Student: Which surface of the target does this binder cover, and what holds it there?

The target is a thiol-disulfide isomerase/thioredoxin from Mesorhizobium sp. J18: MIQTGDPKESIETIDRLLPGDRAPGLKLARVFNRETPVEQVKFDRLSAVILWNAGCVGCLPAVSEVAELGAAHDMPCYGVAVMVRDVDRTAAAAMEGNSKAILALEARPADVTGLSRGWVTRHWLEASGQQGVPAAFLVDGRSVVVWMGDPTEIRDVLPAVLNGRWDVEEARRR

The starting design is a 64-residue minibinder: MEEFLERLKEKLKGKKNVKVEARYDEDEGGYNYKATYYDGDKPKEYEFYLFLDYVEDMIEDLLQ

Co-folded model of the target and the binder:
Amino acid sequence: MIQTGDPKESIETIDRLLPGDRAPGLKLARVFNRETPVEQVKFDRLSAVILWNAGCVGCLPAVSEVAELGAAHDMPCYGVAVMVRDVDRTAAAAMEGNSKAILALEARPADVTGLSRGWVTRHWLEASGQQGVPAAFLVDGRSVVVWMGDPTEIRDVLPAVLNGRWDVEEARRR
Amino acid sequence: MEEFLERLKEKLKGKKNVKVEARYDEDEGGYNYKATYYDGDKPKEYEFYLFLDYVEDMIEDLLQ
Repeated sequence: MIQTGDPKESIETIDRLLPGDRAPGLKLARVFNRETPVEQVKFDRLSAVILWNAGCVGCLPAVSEVAELGAAHDMPCYGVAVMVRDVDRTAAAAMEGNSKAILALEARPADVTGLSRGWVTRHWLEASGQQGVPAAFLVDGRSVVVWMGDPTEIRDVLPAVLNGRWDVEEARRR
Repeated sequence: MEEFLERLKEKLKGKKNVKVEARYDEDEGGYNYKATYYDGDKPKEYEFYLFLDYVEDMIEDLLQ
């Protein structure tokens, strides 16, 4: 009896990302507004991740508001540009303000066609079932996504998250 | 699954004088949607951006 298993076929699907799940890697190609190493983010403390695109006129203001809130609570705010077509415009937009967020470009697969969706697009934006931006996530210091939604809601949920009373199971069921 | 449209509907539930505008951003290939409404007497705005790529994918799926 030599072979009993099915062929190992990798299904080209990415598991749904829900509150309670371990955060996917936050893989970055470039940090626009800091001298920070570009490859990986460690979630060793409560952090906000907000996905944006240069075409979205309300996105960077929302990122900046969350970053201001985060500064008051020792919570880093990562603004990650996704679905980017115009990198120069994206860089210019990221550099224009004086945001307290770390503003970055998602990593992209090495692809000679240049049309592949980036890592954060696939594992954060698409995996969470979202089709647009801004899209926000709170990730705790053990790399668990504890909440996702509209960044304007972060102010409302953050007190419970900070005091350990946030109900992740309830958030997951919604 | 969470979708912007369901969240928009919930955010605007019960609001008065709702108007929705859309503006295409050719360089990034998406739509800025701007909803304006009144929450009581206070004018409010809600803005979001949807990627055309996802709309086109849905159309292609329907045609297959």

Tutor: It covers mostly loops, around target N53 to V57, M83 to D86 and Q131 to V133. On the binder's third strand, Y49 and F51 form backbone hydrogen bonds with target V133 and Q131. Binder E28 reaches from a loop toward target N53, while the second helix rests against target M83. All the structures and binding outcomes we discuss are computed predictions, not measurements.

Student: What happens in round one, with F4K in the binder's first helix?

Tutor: Predicted affinity decreases sharply. Binder F4 lies against target G132, whereas the lysine variant cannot be placed reliably on the target. A charge may be poorly tolerated in place of that nonpolar ring. The starting design stays.

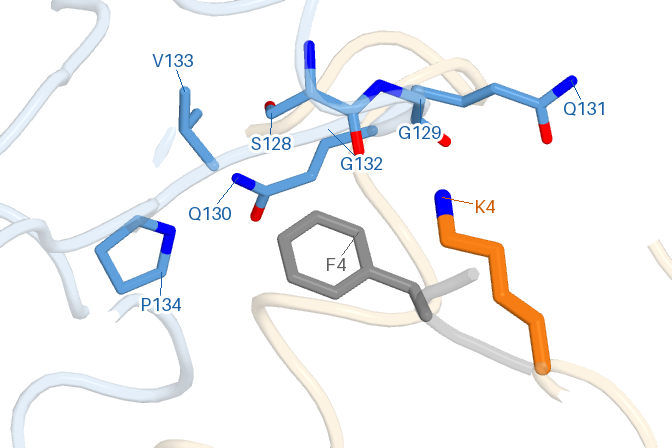
F4K is laid onto the earlier pose near target Q131, G132 and V133, with the old side chain gray, the new one orange and target residues blue. In every panel, a dashed line is a polar contact in that particular model; the discussion ignores those that don't recur across predictions.

Student: And D61K, in the second helix?

Tutor: This replacement is predicted to improve binding. Neither residue touches the target steadily, and binder R7 loses its contact with target G149, so the contacts do not explain the gain. D61K is carried forward in the best design so far.

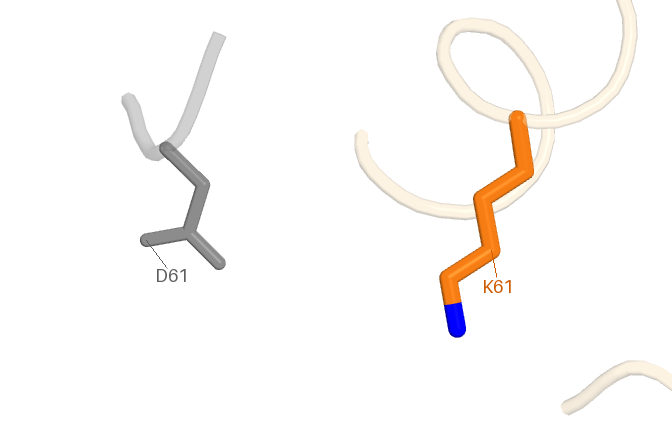
D61K is shown with the old binder laid onto the new pose and no target residue close enough to draw.

Student: Round three combines E28L, Y46F and L50F. How does it compare with that design?

Tutor: It is predicted to impair binding severely. Binder E28 normally hydrogen-bonds to target N53 and the backbone of R85 and D86, which a leucine side chain cannot do. Binder Y46 only grazes target D150 at this stage, and binder L50 leans on target Q131. The variant has no dependable pose, and the three effects cannot be separated. None is kept.

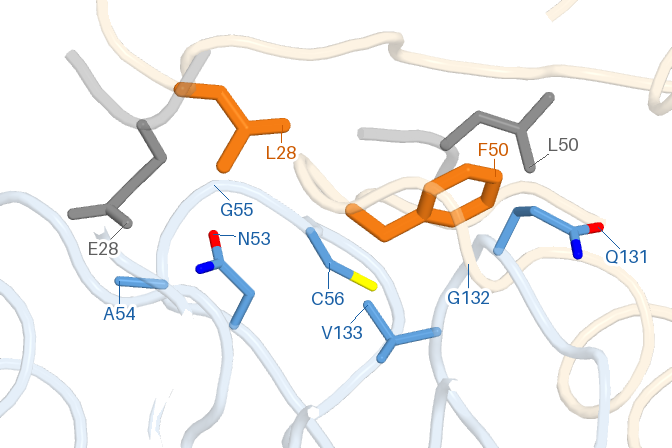
E28L and L50F are laid onto the earlier pose near target N53, G55 and Q131.

Student: What does E28F do alone?

Tutor: Predicted affinity decreases, so E28 stays. The ring settles against target A54, G55 and R89, but the glutamate's hydrogen bonds disappear, as does the salt bridge from binder D25 to target R89. Nonpolar contact seems a poor exchange in this polar patch.

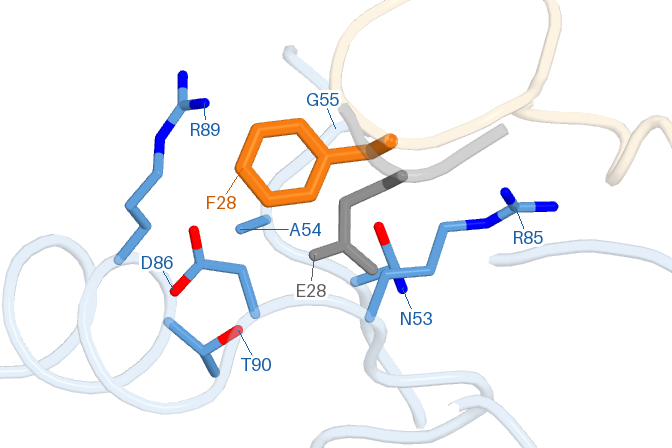
E28F is shown among target N53, A54, G55 and R89.

Student: And E28F together with E47I and L50I?

Tutor: This too is predicted to impair binding, and is dropped. Binder F28 again trades hydrogen bonds for contact with target A54, G55 and R89. On the third strand, I47 only brushes the target, much as E47 does, and I50 meets target Q131 more lightly than L50. The isoleucines do not make up for E28F.

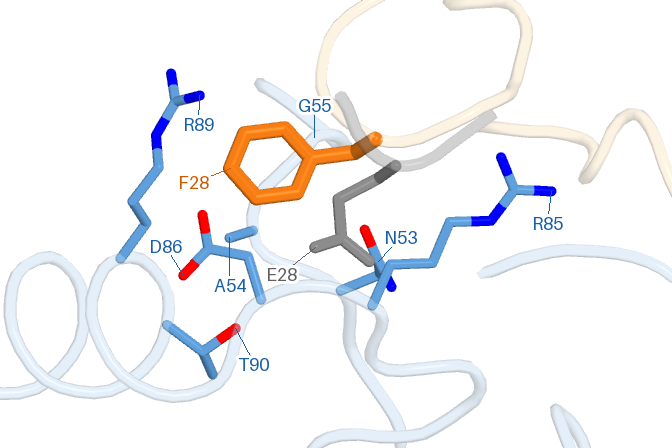
E28F is shown beside target G55, R85, D86 and R89.

Student: Round six brings E47S, F51I and D53K. What follows?

Tutor: A large decrease in predicted affinity, so all are discarded. Binder F51 normally nestles among target N53, M83, L125, G132 and V133, binder D53 forms a salt bridge with target R85, and binder E47 is peripheral. No trustworthy arrangement emerges for the variant. Losing the ring or putting lysine near an arginine could each contribute.

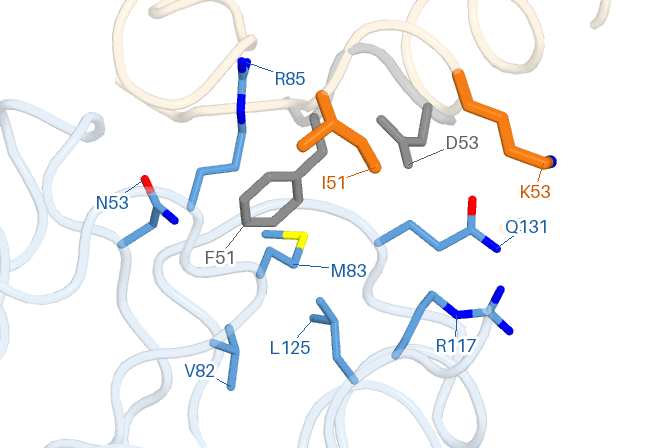
F51I and D53K are shown near target M83, R85 and L125.

Student: How about M1E, K11N and E28D?

Tutor: Together they are predicted to impair binding greatly, and are not retained. Beforehand, binder M1 touches target Q131, and binder K11 forms salt bridges with target D150 and E153. Asparagine lacks that positive charge, and aspartate shortens the reach of binder position 28. The variant's placement is uncertain, and this round cannot single out a cause.

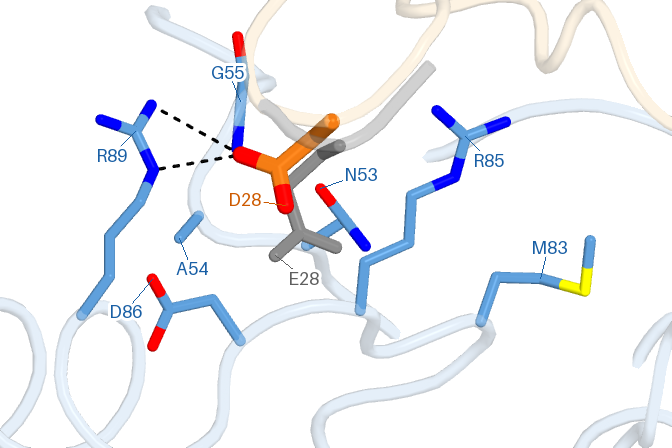
E28D is shown near target N53, R85 and D86.

Student: What comes of E28S, N32F and Y46E?

Tutor: Predicted affinity falls steeply, and the set is dropped. Binder N32, on the second strand, hydrogen-bonds to the backbone of target G55 and V57, which a phenyl ring cannot do. Serine probably cannot span E28's contacts, and binder E46 could bring a like charge near target D150. These remain inferences, since the new complex is unresolved.

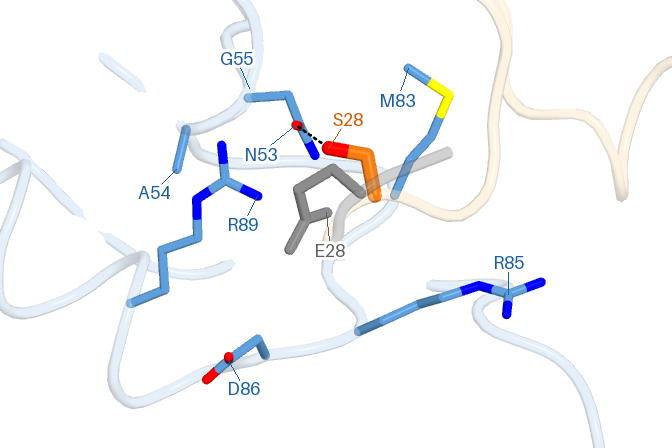
E28S is shown near target N53, G55 and R85.

Student: Round nine is L50T. How does it fare?

Tutor: It is predicted to impair binding strongly, so L50 remains. Leucine rests on target Q131, whereas threonine hydrogen-bonds to that residue's backbone. Meanwhile binder F51 loses contact with target G132 and V133, and binder D53 loses its salt bridge to target R85. The new bond apparently cannot repay the disturbance to its neighbours.

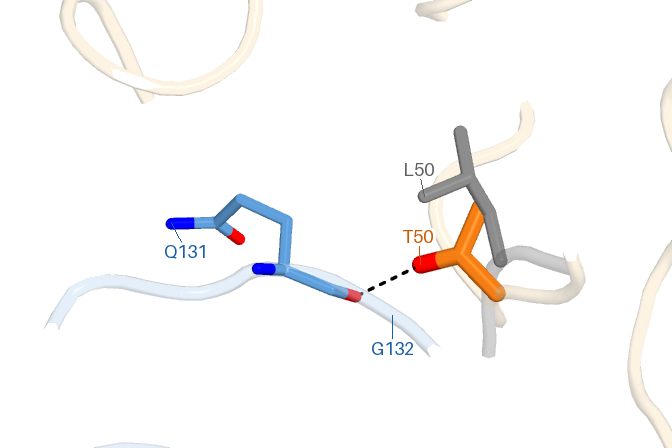
L50T is shown beside target Q131 and G132.

Student: What about N32H, T36E and F51E?

Tutor: Predicted affinity decreases greatly, and none carries forward. Binder T36 has no steady partner, but N32 bonds to the target backbone and F51 lies against nonpolar target M83, L125 and V133. Burying a carboxylate there is plausibly costly, though the variant gives no reliable structure to inspect.

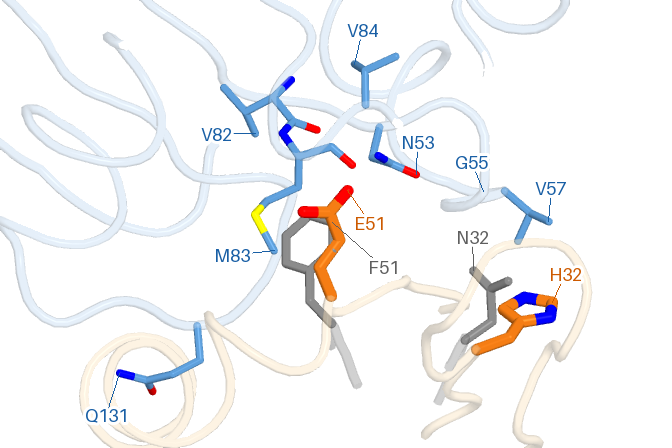
F51E and N32H are laid onto the earlier pose near target G55, V57 and M83.

Student: And E28D by itself?

Tutor: Predicted affinity is essentially unchanged, and E28 is retained. Aspartate gives up the glutamate's hydrogen bonds, but bonds to the backbone of target G55 and forms a salt bridge with target R89. Either acid seems able to find partners here. Round seven's loss therefore probably involves M1E or K11N.

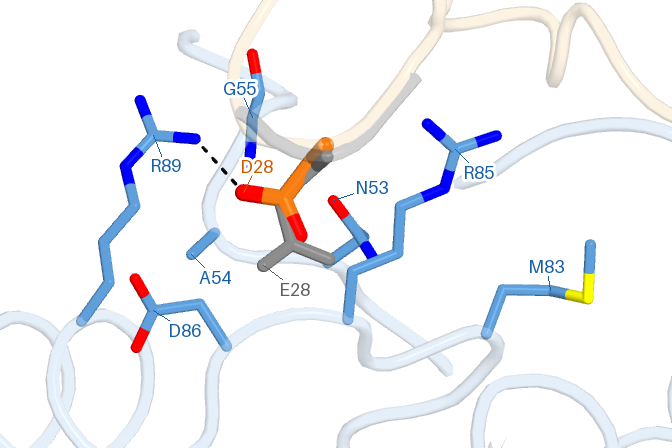
E28D is shown among target N53, G55 and R89.

Student: Round twelve tries F4N. What is the result?

Tutor: The replacement is predicted to impair binding severely, and is rejected. In the best design so far, F4 only skims target G129 and Q131, yet with asparagine the binder finds no convincing position. Such light contacts hardly explain that. Since lysine also fares badly, the ring may help support the binder's own fold.

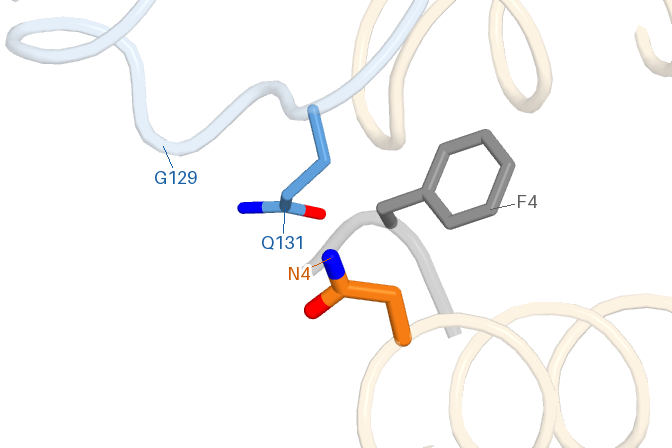
F4N is laid onto the earlier pose beside target G129 and Q131.

Student: What does E3R do, near the binder's N-terminus?

Tutor: It leaves predicted binding about the same, so E3 stays. The glutamate's salt bridge with target R16 gives way to neighbouring positive charges, while the arginine gains contact with target M148. Those changes may offset each other.

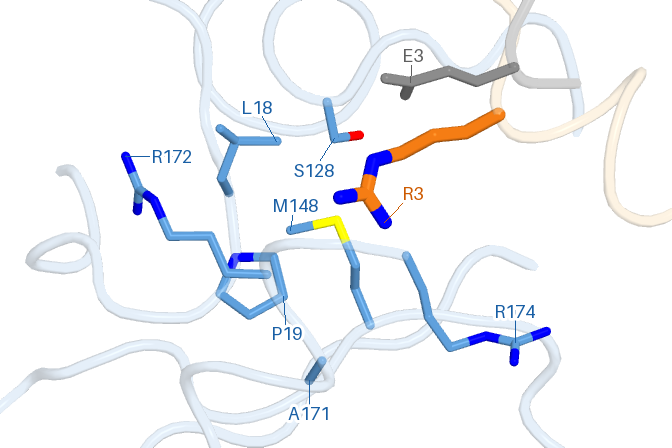
E3R is shown near target L18, S128 and M148.

Student: And F48M, on the third strand?

Tutor: Predicted affinity holds roughly level, and F48 stays. Phenylalanine just reaches target V133, and methionine just reaches target G132 and V133. A salt bridge appears between binder D57 and target R117 without evident benefit. Position 48 seems to accept either nonpolar side chain.

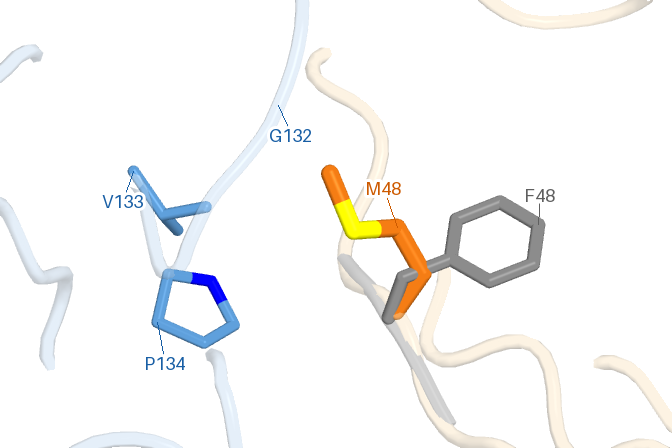
F48M is shown beside target G132, V133 and P134.

Student: Round fifteen combines E47D, F51Y and D53N. What happens?

Tutor: There is a large drop in predicted affinity, and the set is discarded. Binder Y51 keeps only target M83 and G132 as partners, losing the backbone bond to target Q131. The binder's new D47 and N53 make no steady contact, so the salt bridge to target R85 is gone. Binder Y54 also loses target E126. The added hydroxyl may fit poorly, but its effect is not isolated.

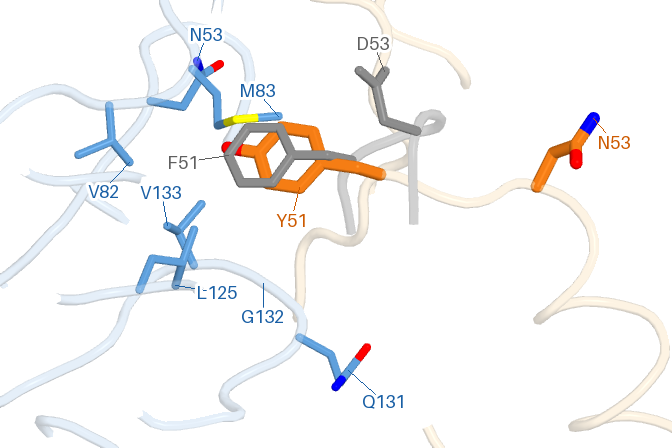
F51Y and D53N are shown near target M83, L125 and G132.

Student: What about D25A, F51W and Y54H?

Tutor: They are predicted to impair binding heavily, and are left behind. Alanine removes the charge that pairs binder D25 with target R89. Tryptophan may crowd F51's site, and histidine may not preserve binder Y54's hydrogen bond to target E126. With the pose in doubt, these are only possibilities.

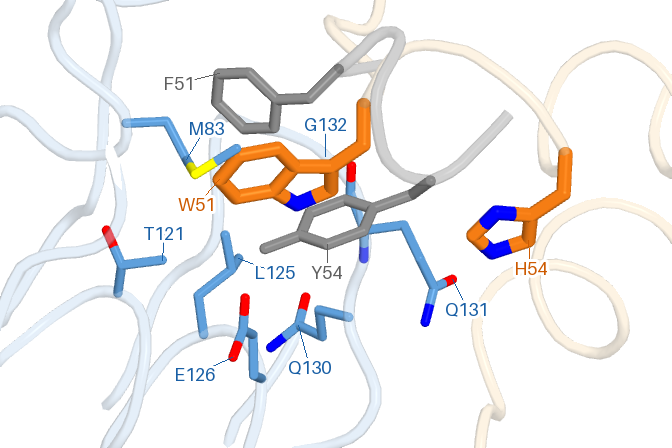
F51W and Y54H are laid onto the earlier pose near target M83, L125 and E126.

Student: And M1K, F4E and Y54F?

Tutor: Predicted affinity decreases markedly, so none is adopted. Binder M1 and F4 originally lie by target Q131, and phenylalanine at binder position 54 lacks a hydroxyl to offer target E126. The variant has no well-defined placement. Earlier replacements of F4 make F4E a suspect, though the others may contribute.

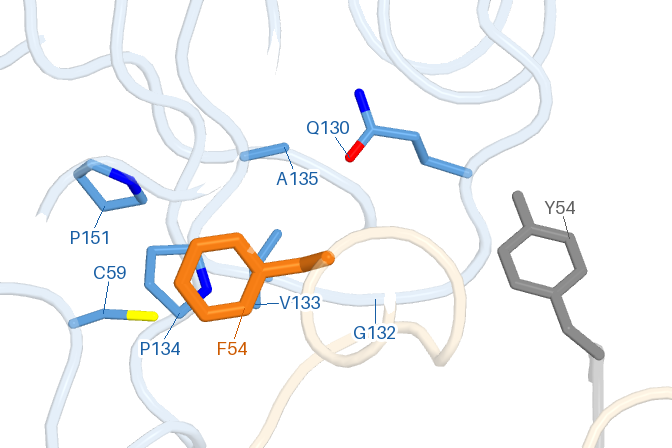
Y54F is laid onto the earlier pose, with target Q130, G132 and V133 drawn.

Student: Round eighteen brings D53E, Y54K and M58Y. How does it compare?

Tutor: Predicted affinity increases greatly, and all three second-helix replacements are kept. Binder E53 still touches target M83, but exchanges the salt bridge with target R85 for a hydrogen bond to target S116. Binder K54 preserves the tyrosine's contacts with target M83, E126 and Q131, now forming a salt bridge with E126. Binder Y58 reaches target Q131, where M58 has no steady contact.

Elsewhere, binder E3 gains a hydrogen bond to target Q131 and binder F4 a backbone bond to target G129, while binder D27 loses a salt bridge to target R89. Charge pairing and fuller enclosure of Q131 may explain the gain, but no single replacement can take the credit.

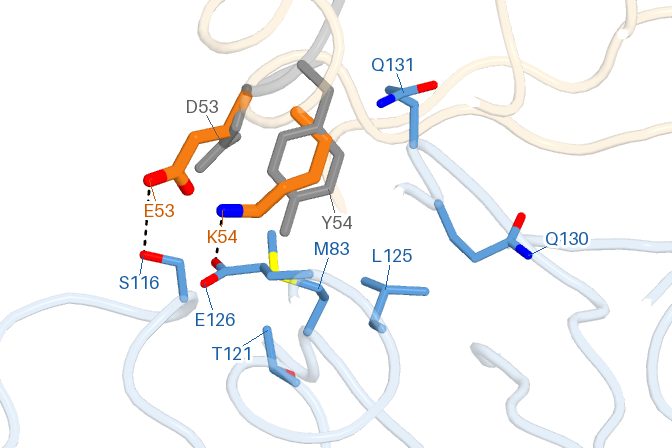
Y54K and D53E are shown near target M83, S116, E126 and Q131.

Student: Which design is best overall?

Tutor: The one carrying D53E, Y54K, M58Y and D61K. Its predicted binding is far better than the starting design's, and its interface is modelled with confidence.

Its sequence is: MEEFLERLKEKLKGKKNVKVEARYDEDEGGYNYKATYYDGDKPKEYEFYLFLEKVEDYIEKLLQ

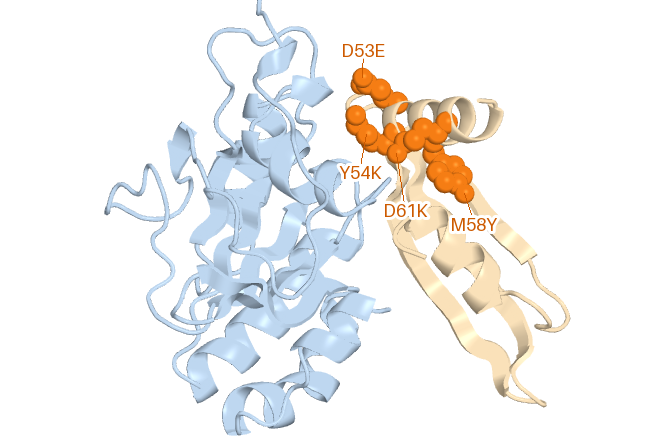
The whole final complex shows the target in pale blue and the binder in pale orange, with side chains that differ from the start as orange spheres.

Student: So what does this target want from a binder?

Tutor: The predictions favor a strand that pairs with the backbone of target Q131 and V133, carrying Y49, a nonpolar L50 and F51. Binder Y49 is never varied and F51 changes only in combinations, so their importance rests partly on their contacts. The predictions also favor an acid at binder position 28, facing the polar patch around target N53, R85 and R89, with binder D25 and N32 supplying nearby polar contacts.

On the binder's helices, they favor keeping F4 and using E53, K54 and Y58 together against target M83, S116, E126 and Q131, plus K61 for reasons the contacts leave open. They argue against polar or charged residues at binder position 4, phenylalanine at 28, threonine at 50, and the tested combinations that replace F51 or N32.